# Reshaping a minibinder against the sensory transduction protein RegX3

The target, RegX3 from Parabacteroides goldsteinii: MEDTPNVELVYENLKMSVGNKKVLLNGEEIPFTKKEFEILRLFLENKNRVFTREEMLTRVWSDEVIVLDRTIDVNITRLRKKIGEYGKNIVTRLGYGYCFEG

The starting binder, 64 residues long: SLSAEEIYEMLMKAYEKGKLSKEEVKKLIRKYAKSEKEVNIMMSYMDGIFLAYELEALEEKLNQ

Structure prediction before any mutation:
């Protein structure tokens, strides 16, 4: 609802412009789907916090009626690949969910 | 000794690099997991990875 103009979330060479809906890796824009963008935003706003799949459903898939855990896991896998070396920072905490550690 | 999460990460990375097949990963999960519960947890997360790569391969084939 309320815009957060010019908010940039930065982790080393991974930069996210929330207002412009852009993600830069090493200075290059990387195309992101809406869900990938919102997941990365959630992680960069909350580094080192473990999100359960259920929490991710609530926060990212709030506009969907039915979403399977597999859909979440696919989106995490695709996001991990898109952010290059920073994919290692998206850690799977078996039985608990996912975390951006850094 | 390696934790369950360390073993999972090693298998995931080996699969992503093409060094292990889907079936080899499944066998190794069953070999090294400490319980059927742990097998199920590891498989739950790995199935998403398998699907993500299978969809990527299909998308590439259909775009050629």

The site had two parts. Binder helices 1 and 3 gathered around the target's Leu94, on a loop between strands. Helix 3 then ran along a target helix where Val74 and Thr77 lay among positively charged Arg70, Arg78, Arg80 and Lys81.

All structures and outcomes here were computed, and binding was never measured. Each round modified the baseline, the best design up to that point, and replacements always refer to the binder.

Round 1. A4H+L51M changed Ala4 in helix 1, which grazed target Leu94, and Leu51 in helix 3, which rested against target Arg70 and Val74. Predicted binding was unchanged, so the starting design remained the baseline. His4 met Leu94 more fully and Met51 kept both partners, with no evident benefit.

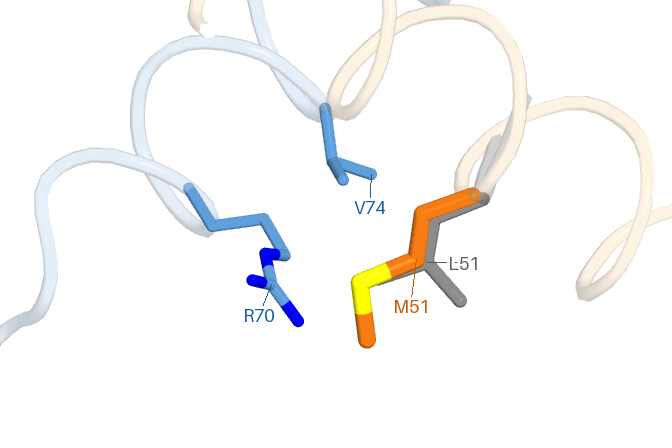
L51M beside target Arg70 and Val74, with the old side chain gray, the new one orange and target residues blue. Here and below, any dashes link polar atoms that lie close in one sampled model; a bond that most other predictions lack is treated as absent in the text.

Round 2. E5D+V39A shortened Glu5, which lay against target Arg93 and Leu94, forming a salt bridge with the former and a hydrogen bond to the latter's backbone. Binder Val39 had no lasting contact. The pair was predicted to be neutral and was not kept. Asp5 lost the packing but retained both polar links, which apparently sufficed here.

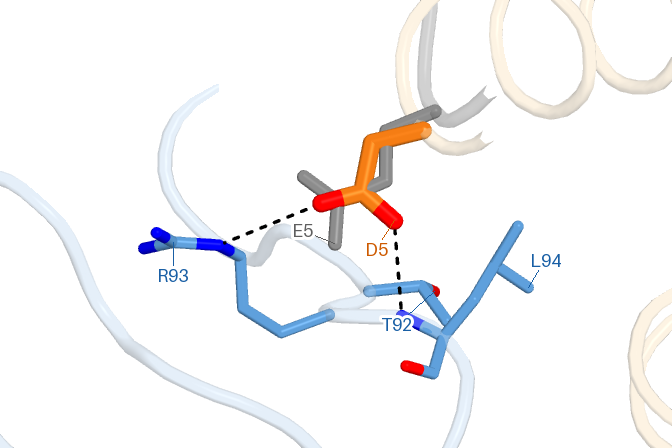
E5D near target Thr92, Arg93 and Leu94.

Round 3. E5L+G48A removed the acid paired with target Arg93 and added a methyl group at Gly48, which skimmed target Arg70, Asp73, Val74 and Thr77. The predicted loss was large. No reliable pose emerged, so lost polar contacts and crowding between the helices were only possible explanations.

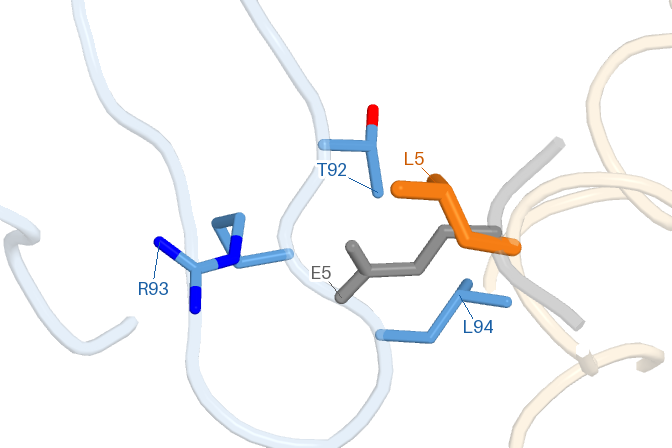
E5L with target Thr92, Arg93 and Leu94.

Round 4. E9L+G48N replaced Glu9, in faint contact with target Val91 and Thr92, and the same glycine facing the target helix. Predicted binding was reduced. Asn48 reached target Arg70 and hydrogen-bonded to Asp73, while binder Glu16 gained a salt bridge to target Arg80. These added contacts did not explain the loss.

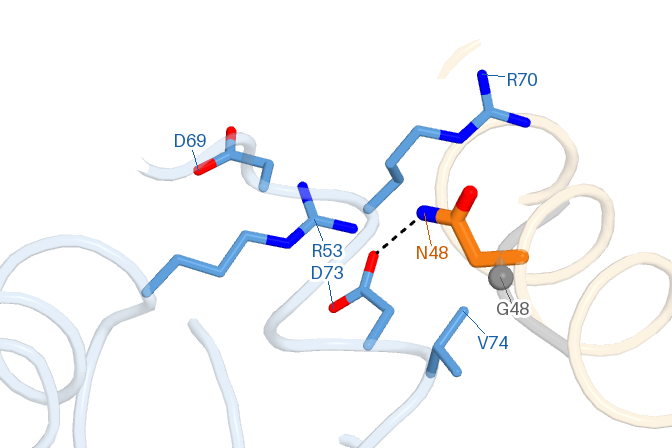
G48N among target Arg53, Arg70, Asp73 and Val74.

Round 5. M12I+Y45W altered Met12, which brushed target Arg80, and Tyr45, which nestled among target Arg53, Thr92, Leu94, Gly97 and Tyr98 and hydrogen-bonded to the Gly97 backbone. The combination was predicted to be deleterious. Trp45 touched more of the loop, and binder Glu9 paired with Arg80. However, the Gly97 bond disappeared, as did one from binder Ser44 to Arg53, perhaps because the larger ring fitted poorly.

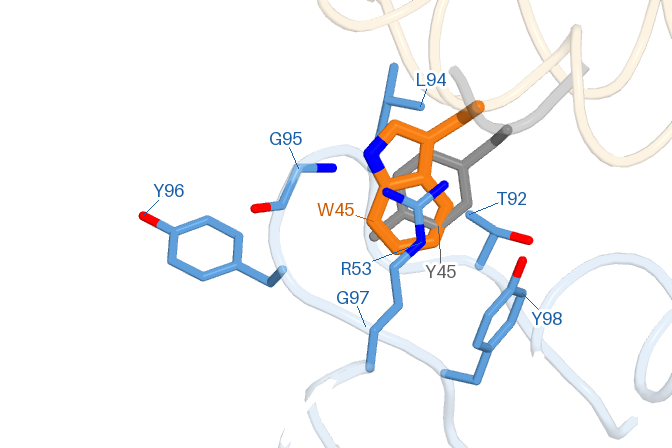
Y45W with target Arg53, Thr92 and Leu94 through Tyr98.

Round 6. E9P+S44A replaced Glu9, on the fringe of target Val91 and Thr92, and Ser44, hydrogen-bonded to target Arg53. Predicted binding was sharply reduced, and the binder could not be placed with confidence. Proline may have disrupted helix 1, though its effect could not be separated from losing the serine hydroxyl.

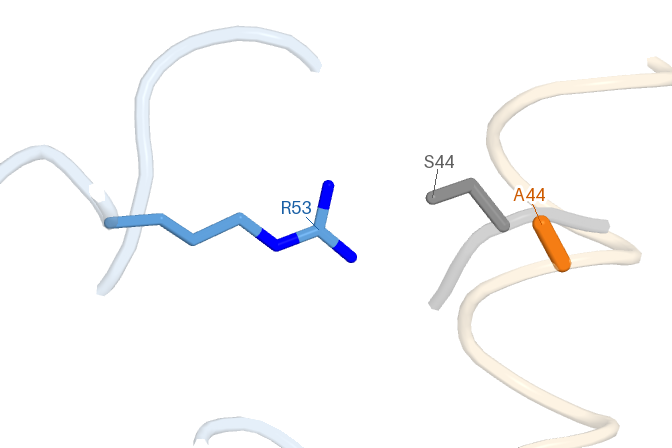
S44A near target Arg53, with the variant laid onto the baseline pose.

Round 7. A4E+E5Y put an acid at Ala4, beside target Leu94, and a ring in place of Glu5, the partner of target Arg93. The predicted effect was neutral, and the baseline stood. Glu4 leaned on Leu94, while Tyr5 made only glancing contacts. The salt bridge thus seemed dispensable here, possibly because the neighboring acid compensated.

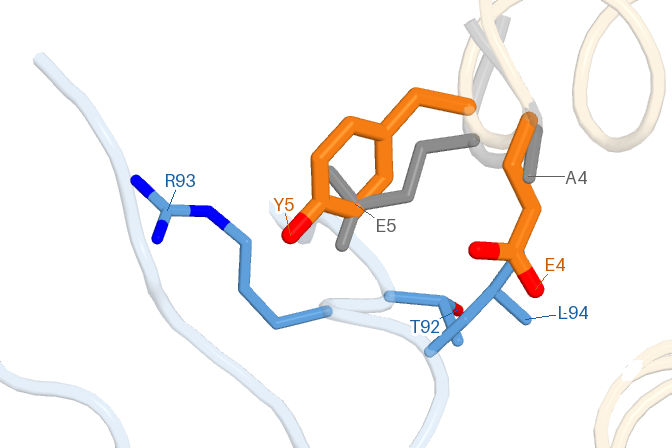
A4E+E5Y beside target Thr92, Arg93 and Leu94.

Round 8. I41V trimmed a helix 3 residue lying against target Leu94 and Gly95. Predicted binding was unchanged, and isoleucine stayed. Val41 still reached Leu94, and binder Glu16 paired with target Arg80. The lost Gly95 contact appeared to matter little.

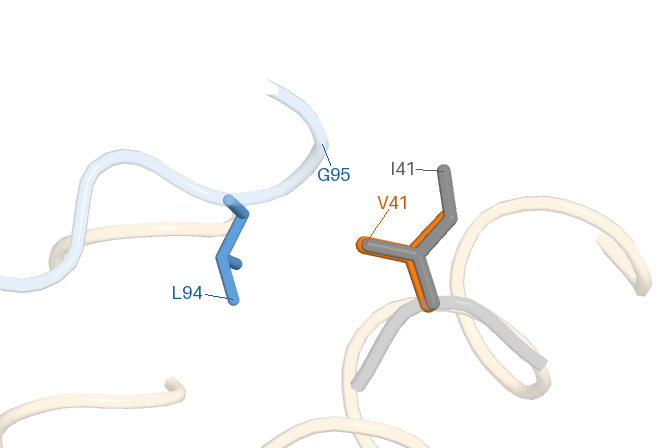
I41V next to target Leu94 and Gly95.

Round 9. E59H replaced the glutamate near the end of helix 3 that formed a salt bridge with target Arg78. A predicted loss followed. His59 found no consistent partner, suggesting that the charge pair had been useful.

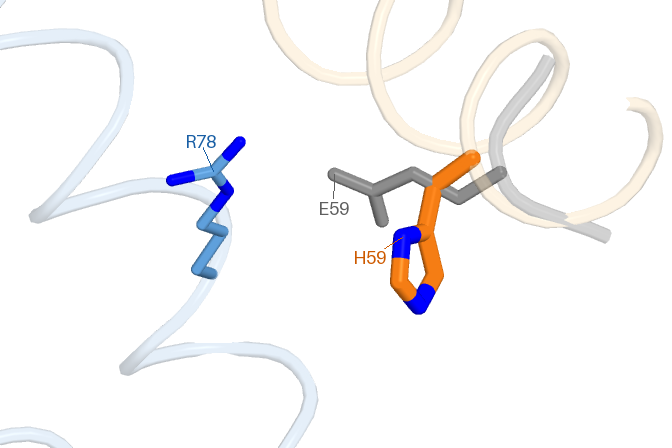
E59H and target Arg78.

Round 10. L55E placed an acid one helical turn earlier, where Leu55 only just reached target Arg78. Predicted binding was improved, and this became the baseline. Glu55 formed a salt bridge with Arg78, whose positive charge probably suited a carboxylate better than a hydrocarbon.

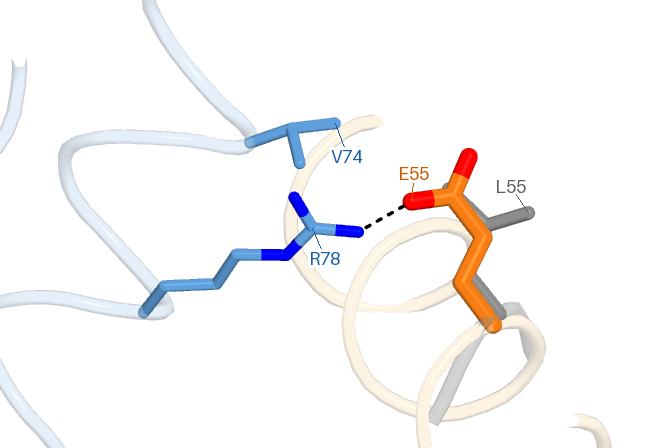
L55E with target Val74 and Arg78.

Round 11. Y45M+L51E exchanged the tyrosine bonded to target Gly97 and the leucine resting on target Arg70 and Val74. The pair was predicted to be strongly deleterious. Met45 kept the packing but not the backbone bond. Glu51 paired with Arg70, yet binder Ala52 lost contact with Val74. The new salt bridge apparently could not offset a poorer fit.

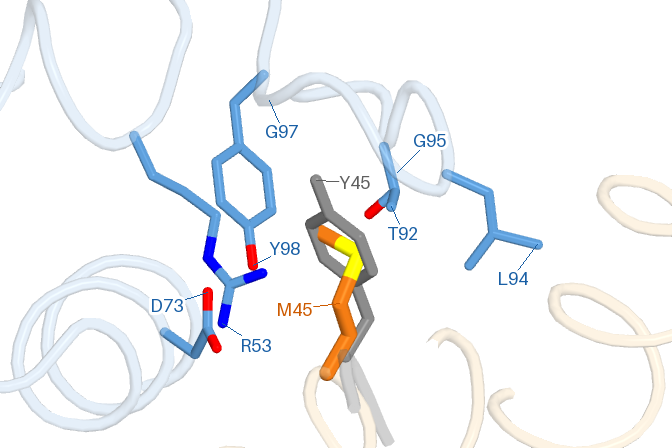
Y45M among target Arg53, Thr92, Leu94, Gly97 and Tyr98.

Round 12. E5R+E16K reversed two helix 1 charges: Glu5, paired with target Arg93, and Glu16, marginally touching target Arg80. The result was a large predicted loss, with no dependable pose. Repulsion from the target's arginines was a plausible cause.

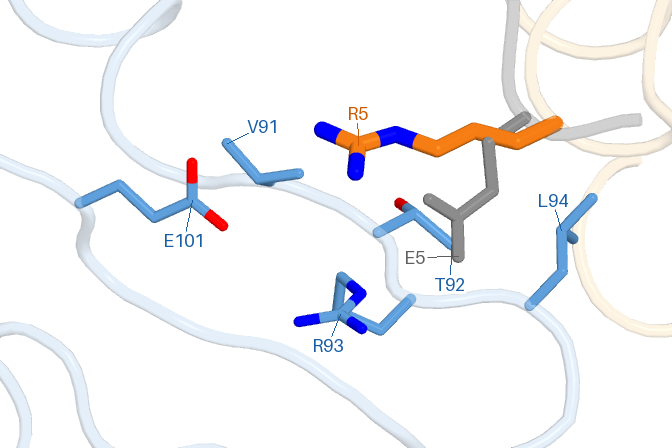
E5R near target Thr92, Arg93, Leu94 and Glu101.

Round 13. Y8F+E16A removed the hydroxyl of Tyr8, which lay across target Thr92 and Leu94, and the acid near target Arg80. Predicted binding was unchanged, and neither was adopted. Phe8 preserved the packing and Ala16 made no stable contact, suggesting that neither removed group was essential.

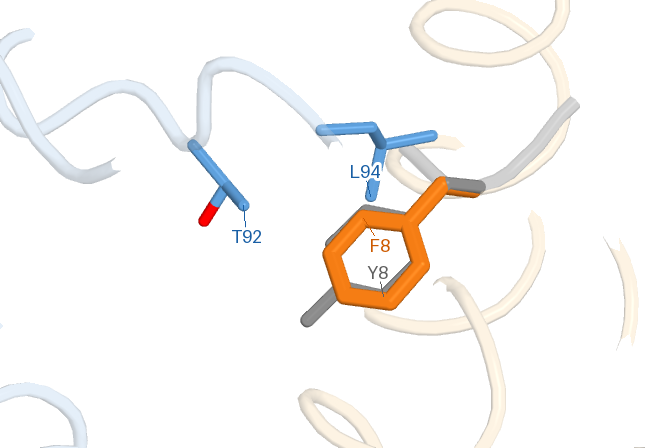
Y8F against target Thr92 and Leu94.

Round 14. A52Q enlarged a helix 3 alanine tucked against target Val74 and Thr77. This single replacement greatly reduced predicted binding and left the pose uncertain. There was probably too little room between the helices for glutamine.

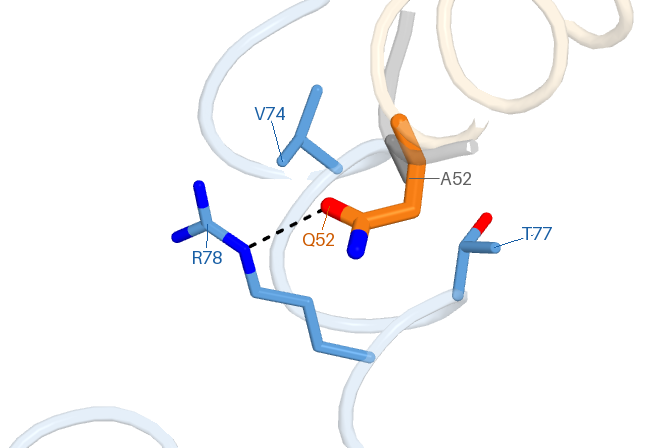
A52Q with target Val74, Thr77 and Arg78.

Round 15. M12R+Y45Q replaced Met12, by now resting on target Arg80, and Tyr45, still bonded to target Gly97. A predicted gain made this the new baseline. Gln45 hydrogen-bonded to target Tyr98 and the Gly95 backbone, and binder Glu9 to target Thr92. These bonds may have outweighed both the like charges of Arg12 and target Arg80 and the loss of binder Ser44's bond to target Arg53. Neither replacement was tested alone.

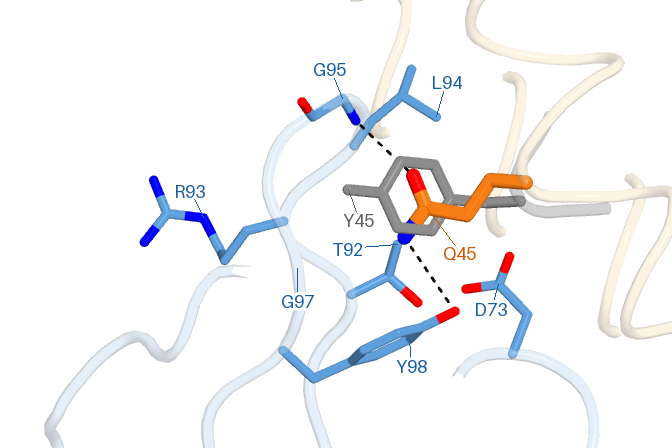
Y45Q among target Asp73, Leu94, Gly95 and Tyr98.

Round 16. A4D+E5D put aspartates at Ala4, which grazed target Leu94, and Glu5, which engaged target Arg93 and Leu94. The predicted loss was large. Asp5 kept the backbone bond but lost the packing and salt bridge, and binder Gln45 slipped off Leu94. Since E5D was tolerated in round 2, Asp4 or the altered baseline probably contributed.

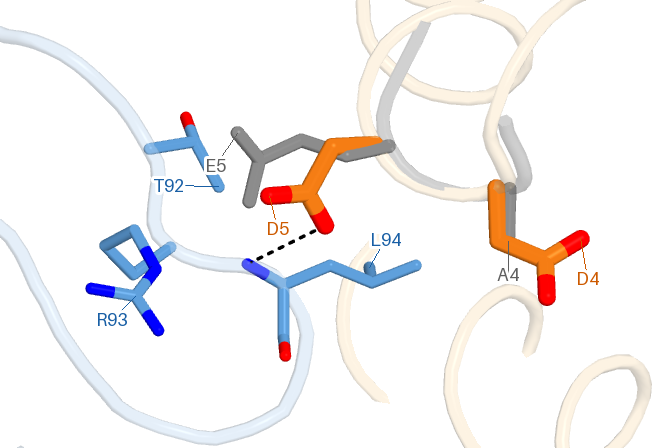
A4D+E5D beside target Thr92, Arg93 and Leu94.

Round 17. Y8W+L51I enlarged the ring on target Thr92 and Leu94 and reshaped the leucine on target Arg70 and Val74. The pair was predicted to be neutral and was set aside. Trp8 held both contacts, while Ile51 kept only Val74. Binder Ser44 regained its bond to target Arg53 as binder Glu9 left Thr92, possibly an even trade.

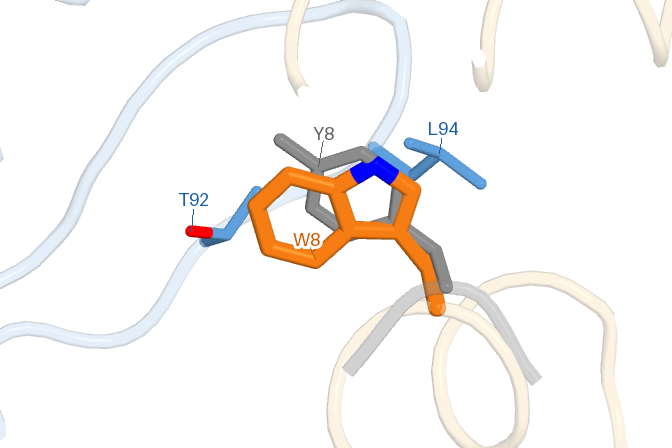
Y8W against target Thr92 and Leu94.

Round 18. S44A+A52R changed Ser44, now only skimming target Arg53 and Asp73, and Ala52, seated on target Val74 and Thr77. Predicted binding was severely reduced, and no trustworthy pose was found. Crowding at position 52 would fit round 14, although S44A may also have contributed.

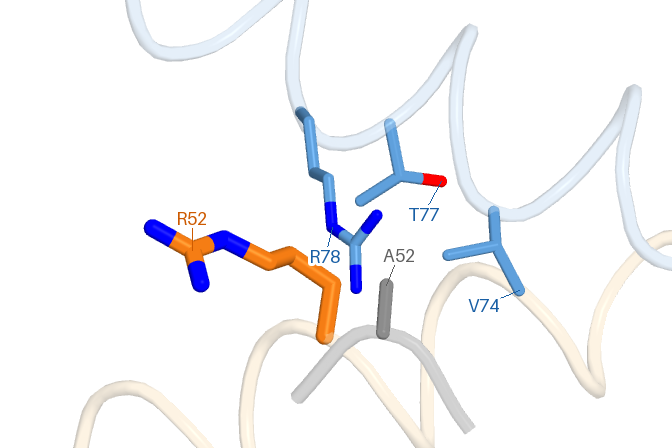
A52R with target Val74, Thr77 and Arg78.

Round 19. I49V+L51Q shortened Ile49, which pressed on target Thr77, and put an amide at Leu51, against target Arg70 and Val74. The pair was predicted to be beneficial and was kept. Val49 eased away from Thr77, while Gln51 hydrogen-bonded to Arg70 and still covered Val74. Binder Ser44 bonded to target Arg53 again, and binder Gln45 reached target Arg53 and Asp73, suggesting that helix 3 had settled more favorably.

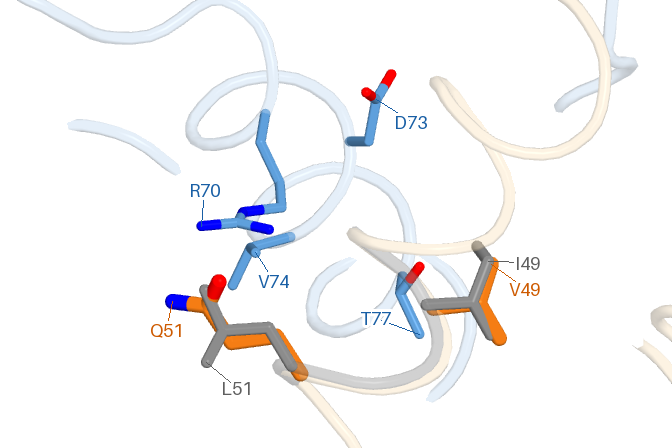
I49V+L51Q with target Arg70, Asp73, Val74 and Thr77.

The best design overall carried M12R+Y45Q+I49V+L51Q+L55E, with a confidently modelled interface and a large predicted gain over the start: SLSAEEIYEMLRKAYEKGKLSKEEVKKLIRKYAKSEKEVNIMMSQMDGVFQAYEEEALEEKLNQ

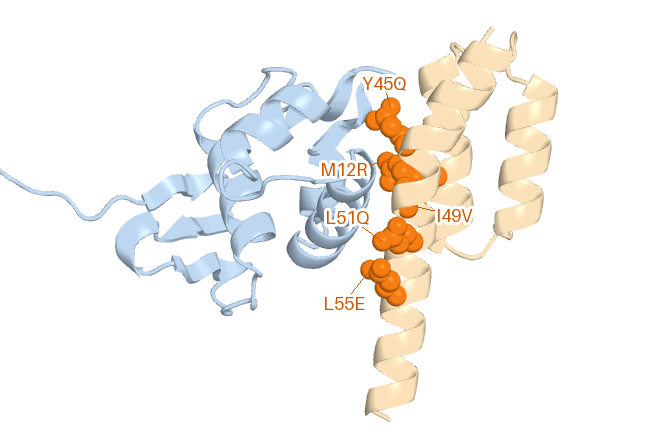
The final complex, with the target pale blue, the binder pale orange and side chains that differ from the start as orange spheres.

Around target Leu94, the predictions favored a cluster of binder side chains: an aromatic ring at position 8, isoleucine or valine at 41, and Met42, which was never varied. Binder Glu5 tied this cluster to target Arg93. At binder position 45, designs with a hydrogen bond to the target backbone fared best, whether through tyrosine or through glutamine accompanied by Arg12.

Along the target helix, the predictions favored a small alanine at binder position 52, with acids at 55 and 59 near target Arg78, although only Glu55 held that salt bridge in the end. Binder Gln51, introduced together with Val49, offered target Arg70 an uncharged hydrogen-bonding partner. The binder's Tyr53 and Glu56, both left untested, engaged target Lys81.

The clearest thing to avoid was bulk at binder position 52. Paired replacements also argued for caution about enlarging Gly48, removing the Ser44 hydroxyl, placing proline in helix 1, putting aspartates at both 4 and 5, or reversing the charges at 5 and 16.